# Shaping a minibinder against a tail assembly chaperone

The binder covers a mostly helical surface of a tail assembly chaperone, where hydrophobic side chains lie among charged and polar ones, next to a C-terminal loop.

Target sequence: MTNILTFDDLMAEVEETYKAIPFQGPTGEVFNLRALVLLPRHERKAILDAVKIVNDGESDADSQEDAIDAVLLAVADNANGFSAVLDALPLAAKAKLIKAWSEATQAPEA

Starting binder, 71 residues: DNKDMLILKVFRAFLKAFAKIEEDDDDDEKLAKKLNKLQNAFSSGIAVVVETGNEEEVEEIEEEFEKVANQ

A model of the two together, with the target as the first chain:
């Protein structure tokens, strides 16, 4: 029987539907920045927690950048290496990365 | 760059709407629809501020995100 749905087949279909943007860091490592619907519940809750801390506290530039970093880190498919990349990016570059992410991850219209 | 700052303002509004959607006690189907609508609204809002450079567009974009979050 060849009708078993595998994890890889399911993820391939979802990833074809909800495109990620590949971003190559300074070491040559590629990080795929995923659409929100691809994130497991745990990752979405991590974003929520980071956003609530910023919204509950002072909204200065550093706090806003921390929220930006938390989201970018959560949507990346390899958070361990990506943290160092975010530490190296100036805020203006993060804005441009967010723009690219928004263009690539536009959800399909039903 | 003025457009970079507008992108960040739109992203902040997006995060507020995202938090609202995630805090609501919706079933998984409704949650997914809201997240998809929010993602599309975000992408459209970024395109508008990049094309126009107009800060007044941010308020209209914020209102759209709130509508999606409060469905």
């Amino acid at each position: 029987m060849t009708n078993i749905l595998t994890f890889d087949d399911l993820m391939a279909e979802v990833e074809e539907t909800y495109k990620a943007i590949p971003f190559q860091g300074p070491t040559g490592e590629v990080f795929n920045l995923r659409a929100l619907v691809l994130l497991p519940r745990h990752e979405r809750k991590a974003i929520l927690d980071a956003v609530k801390i910023v919204n509950d506290g002072e909204s200065d530039a550093d706090s806003q950048e921390d929220a930006i970093d938390a989201v970018l880190l959560a949507v990346a498919d390899n958070a361990n290496g990506f943290s160092a990349v975010l530490d190296a990016l100036p805020l203006a570059a993060k804005a441009k990365l967010i723009k690219a992410w928004s263009e690539a991850t536009q959800a399909p219209e039903a | 760059d003025n457009k970079d700052m507008l992108i960040l303002k739109v992203f902040r509004a997006f995060l507020k709407a995202f938090a609202k959607i995630e805090e609501d006690d919706d079933d998984d189907e409704k949650l997914a629809k809201k997240l998809n609508k929010l993602q599309n609204a975000f992408s459209s809002g970024i395109a508008v501020v990049v094309e126009t450079g107009n800060e007044e567009e941010v308020e209209e974009i914020e209102e759209e995100f709130e509508k999606v979050a409060n469905q």

The binder's helix 1 lies against target residues including L36, I47, I68 and I98, while its helix 2 follows the target from I98 to E109. All structures and binding outcomes here are predicted rather than measured. Each mutant is built from, and compared with, the best design so far.

## A19Q/S44R

Binder A19, in helix 1, grazes target L48 and V51, while S44, in helix 2, has no stable partner. A19Q/S44R is predicted to improve binding and is carried forward. Q19 rests against target L48 and K52 and hydrogen-bonds to N55 and D56, and binder R44 forms a salt bridge with target E109. Either longer side chain could explain the gain.

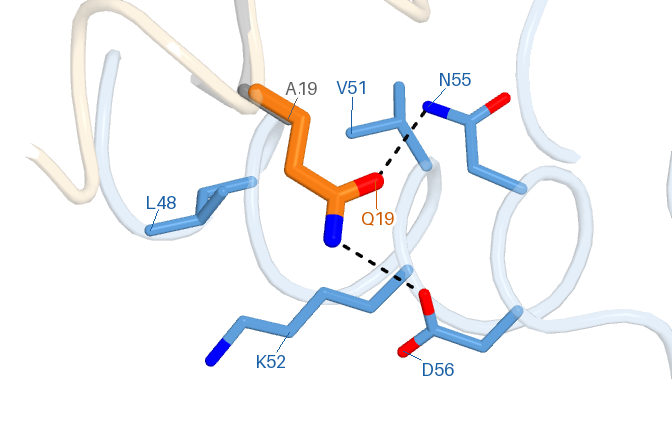
A19Q, with the old side chain in gray, the new in orange, and target L48, K52, N55 and D56 in blue. Dashes in these pictures mark polar contacts in a single prediction; the text follows the consensus of the predictions, so the two can differ.

## F18M/R44A

In helix 1, F18 contacts target L36, R44, I47 and L48, while the binder's own R44 pairs with target E109. The model says F18M/R44A weakens the interface. M18 keeps only L36 and I47, and the salt bridge disappears, so either loss may be responsible.

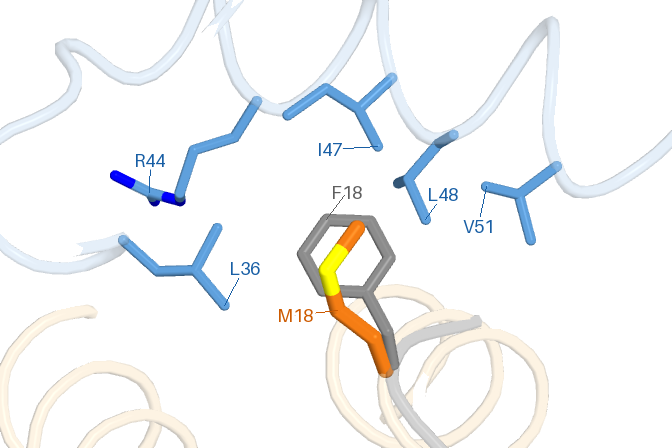
F18M beside target L36, R44, I47 and L48.

## F18L/S43H

Binder F18 sits against target L36, R44, I47 and L48; S43, in helix 2, touches target Q106 and hydrogen-bonds to the S102 backbone. F18L/S43H is expected to lower affinity. H43 keeps that bond and adds one to Q106, but L18 scarcely reaches L36 and I47, making the lost ring the likelier cause.

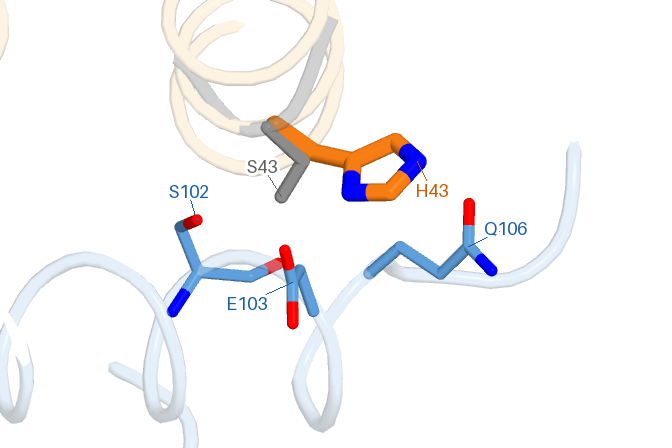
S43H beside target S102, E103 and Q106.

## I7A/F14V

In helix 1, I7 contacts target A95, I98 and K99, and F14 contacts target L36 and W101. I7A/F14V is predicted to weaken binding greatly. A7 retains only K99, and V14 has no lasting contact, suggesting that the shorter side chains leave hydrophobic surface uncovered.

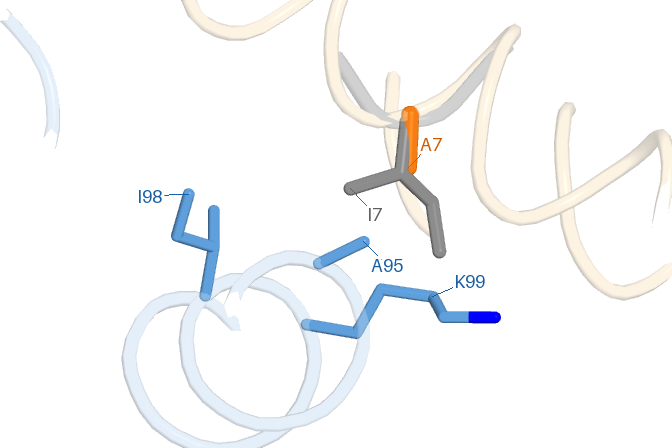
I7A beside target A95, I98 and K99.

## R12F

Binder R12, in helix 1, hydrogen-bonds to target S59. The model says R12F strengthens the interface, and this mutant becomes the best design so far. F12 settles against target V54, Q64 and I68. Burying a ring on this largely nonpolar patch probably outweighs the lost hydrogen bond.

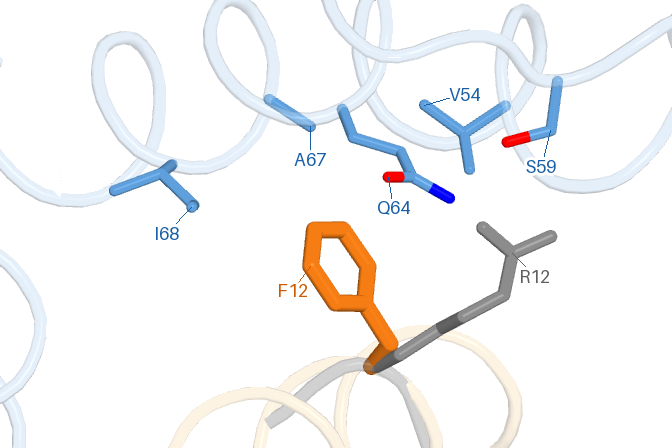
R12F beside target V54, S59, Q64 and I68.

## F42L/S43A

In helix 2, F42 contacts target I98, W101 and S102, while S43 touches target Q106 and bonds to the S102 backbone. F42L/S43A is expected to raise affinity, and both mutations are kept. L42 retains W101 and S102, and A43 lies against S102 and Q106. The I98 contact and the hydrogen bond vanish, so the contacts do not readily explain the gain.

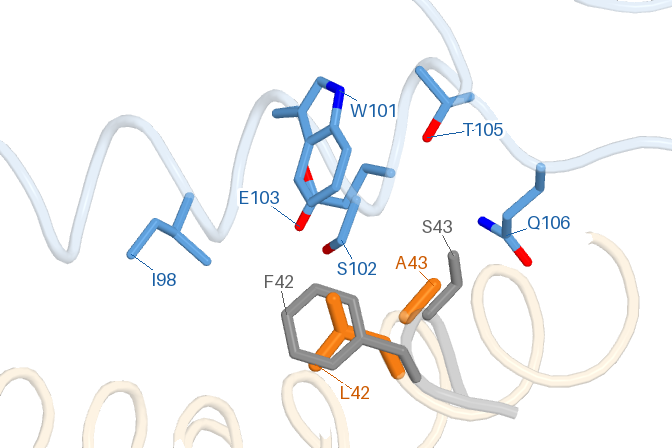
F42L/S43A beside target I98, W101, S102 and Q106.

## A43Q

Binder A43 touches target S102 and Q106. A43Q is predicted to have essentially no effect on binding, so alanine stays. Q43 also reaches target E103, but this extra contact apparently adds little.

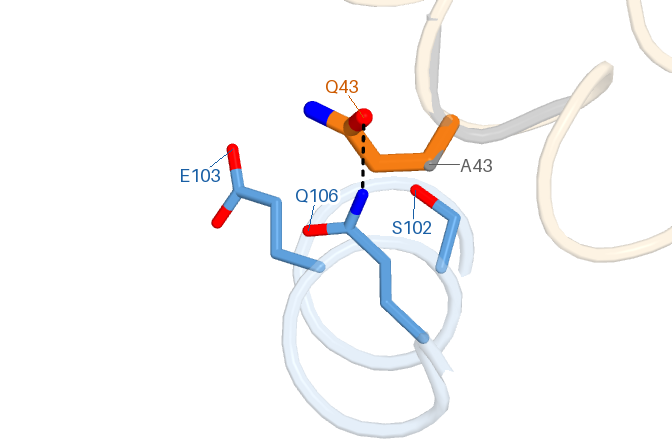
A43Q beside target S102, E103 and Q106.

## L35A

Binder L35, in helix 2, only brushes target V37 and R44. The model says L35A weakens the interface. A35 makes no consistent contact, binder F18 loses target L48, and binder Q39 loses its packing against target L36 and T105. Leucine may therefore act indirectly, by bracing its neighbors.

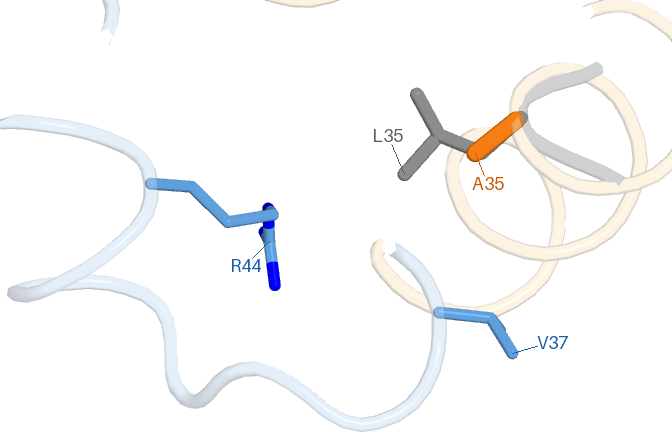
L35A beside target V37 and R44.

## F11K/F18E

In helix 1, F11 covers target I68, V71 and I98, and F18 covers target L36, I47 and L48. F11K/F18E is expected to lower affinity sharply. The binder can no longer be placed reliably, plausibly because burying charges against hydrophobic patches is costly.

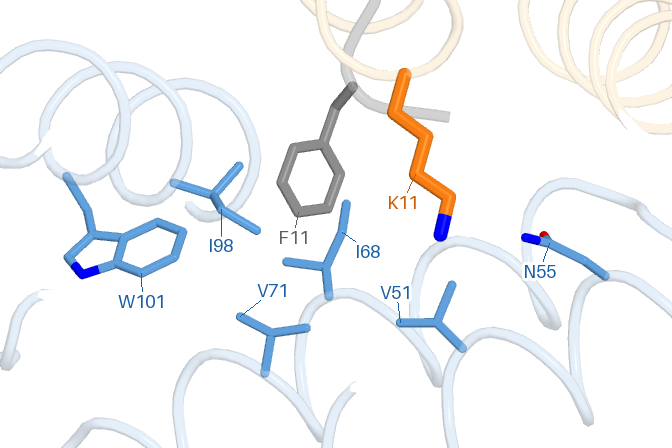
F11K with target I68, V71, I98 and W101.

## F11H/F18S

The same binder rings, on the same hydrophobic patches, become histidine and serine. F11H/F18S is predicted to weaken binding greatly. H11 contacts target I68, I98 and W101 but not V71, and S18 only skims target L36 and L48. Binder Q19 also loses its hydrogen bonds. Smaller, more polar residues seem to fill these sites poorly.

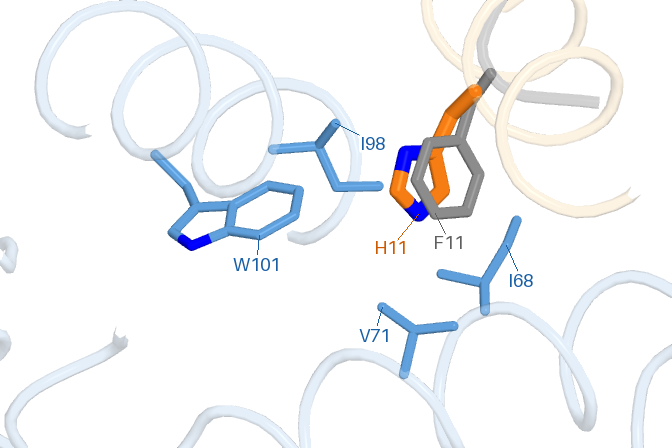
F11H beside target I68, V71, I98 and W101.

## F11M/F18L

Binder F11, against target I68, V71 and I98, and F18, against target L36, I47 and L48, now take nonaromatic hydrophobic side chains. The model says F11M/F18L weakens the interface severely. M11 loses V71, L18 loses L36, and binder D4 loses its salt bridge to target K96. Hydrophobicity alone appears insufficient; size and shape probably matter too.

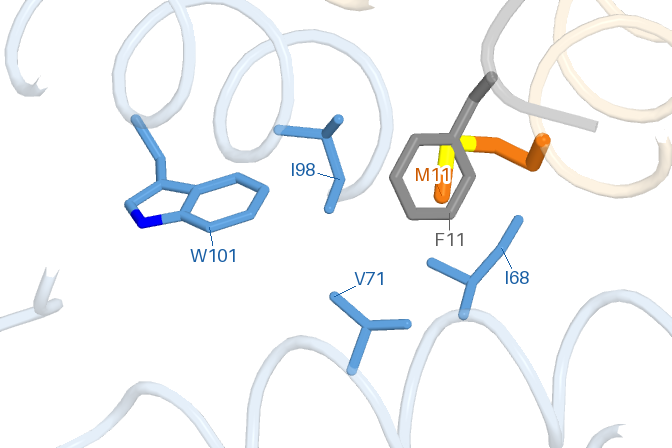
F11M beside target I68, V71 and I98.

## F11G/I46R

Binder F11 bridges target I68, V71 and I98, while I46, in helix 2, leans on target K99. F11G/I46R is expected to lower affinity greatly. No dependable binding arrangement emerges. Glycine may leave a cavity and loosen the helix, and arginine may repel K99.

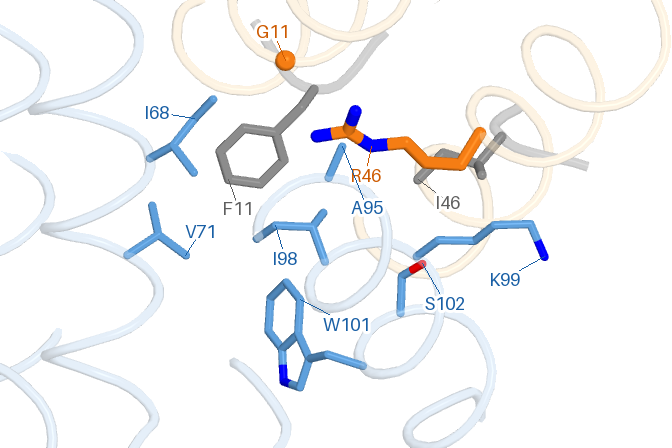
F11G/I46R with target I68, V71, I98 and K99.

## Q19A/Q39M

Binder Q19 hydrogen-bonds to target N55 and D56. In helix 2, Q39 touches target A35 and W101 and bonds to T105 and the L36 backbone. Q19A/Q39M is predicted to weaken binding. A19 makes only glancing contact, and M39 lies against L36 and W101. Neither replaces the hydrogen bonds, which likely explains the decline.

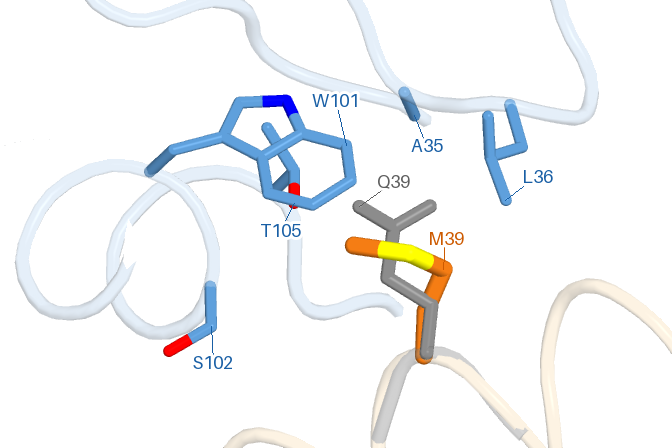
Q39M beside target A35, L36, W101 and T105.

## F11W/L42I

Binder F11 contacts target I68, V71 and I98, and binder L42 contacts target W101 and S102. The model says F11W/L42I weakens the interface greatly. W11 adds W101, but I42 hardly reaches its partners, and binder F18 loses target L36 and L48. The bulkier ring or the β-branched isoleucine may disturb how the helices sit.

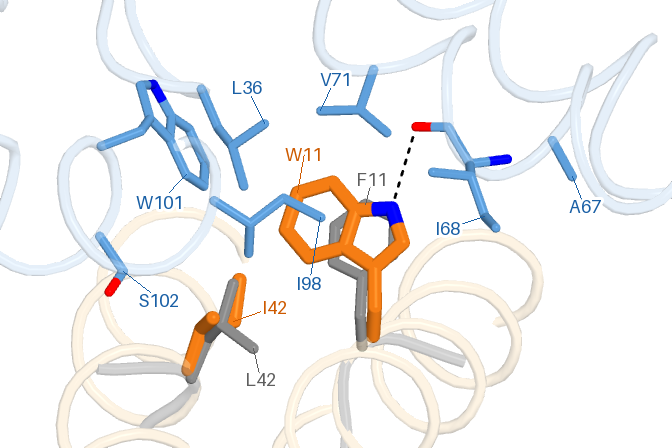
F11W/L42I beside target I68, V71, I98, W101 and S102.

## I7Y/L35F

Binder I7 rests on target A95 and K99, and binder L35 grazes target V37 and R44. I7Y/L35F is expected to lower affinity sharply. Y7 keeps only K99, F35 meets target R44, and binder Q39 loses packing against target L36. One or both rings may be too bulky.

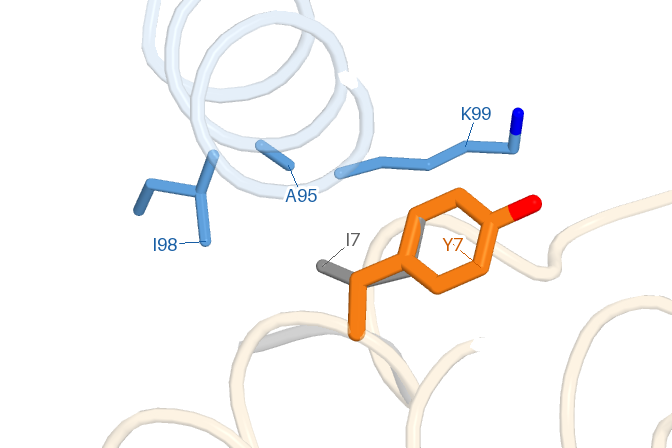
I7Y beside target A95, I98 and K99.

## F11Q/L31S

Binder F11 covers target I68, V71 and I98, while L31, in helix 2, lightly touches target R44. F11Q/L31S is predicted to weaken binding. Q11 holds only I98, and S31 has no stable contact, pointing to lost hydrophobic packing. The contacts do not explain why this is milder than the other F11 mutants.

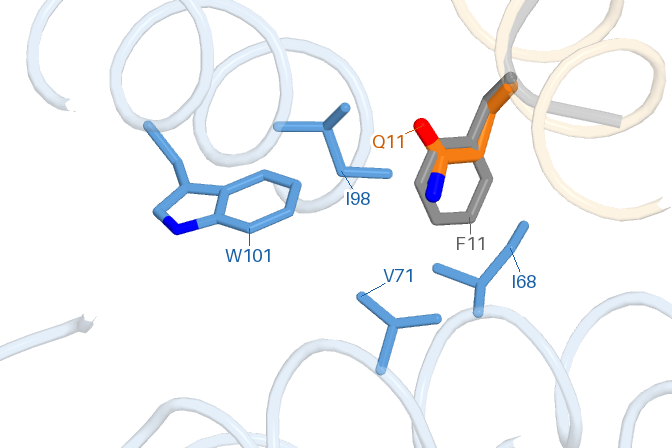
F11Q beside target I68, V71 and I98.

## The design with R12F/A19Q/F42L/S43A/S44R

The best design overall is predicted to bind far better than the start, and its interface is modelled with confidence.

Final sequence: DNKDMLILKVFFAFLKAFQKIEEDDDDDEKLAKKLNKLQNALARGIAVVVETGNEEEVEEIEEEFEKVANQ

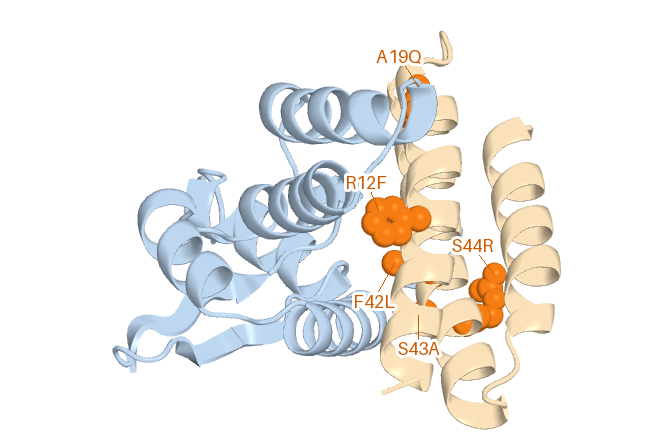
The final complex, with the target pale blue, the binder pale orange and side chains that differ from the start as orange spheres.

## What this target wants

On the binder's helix 1, the predictions favor phenylalanines at 11, 12, 14 and 18 over the target's hydrophobic patches, with isoleucine at 7. Only F12 is tested alone; the rest are inferred from paired mutations. Glutamines at binder positions 19 and 39 supply hydrogen bonds, and arginine at 44 can pair with target E109, although that bridge is absent from the final model.

On helix 2, the predictions favor leucine at 35 and 42, with alanine or glutamine at 43. They argue against charged or polar replacements at 11 and 18, and against shrinking or enlarging the side chains at 7, 11 and 35, even when, as at 35, direct contact with the target is slight.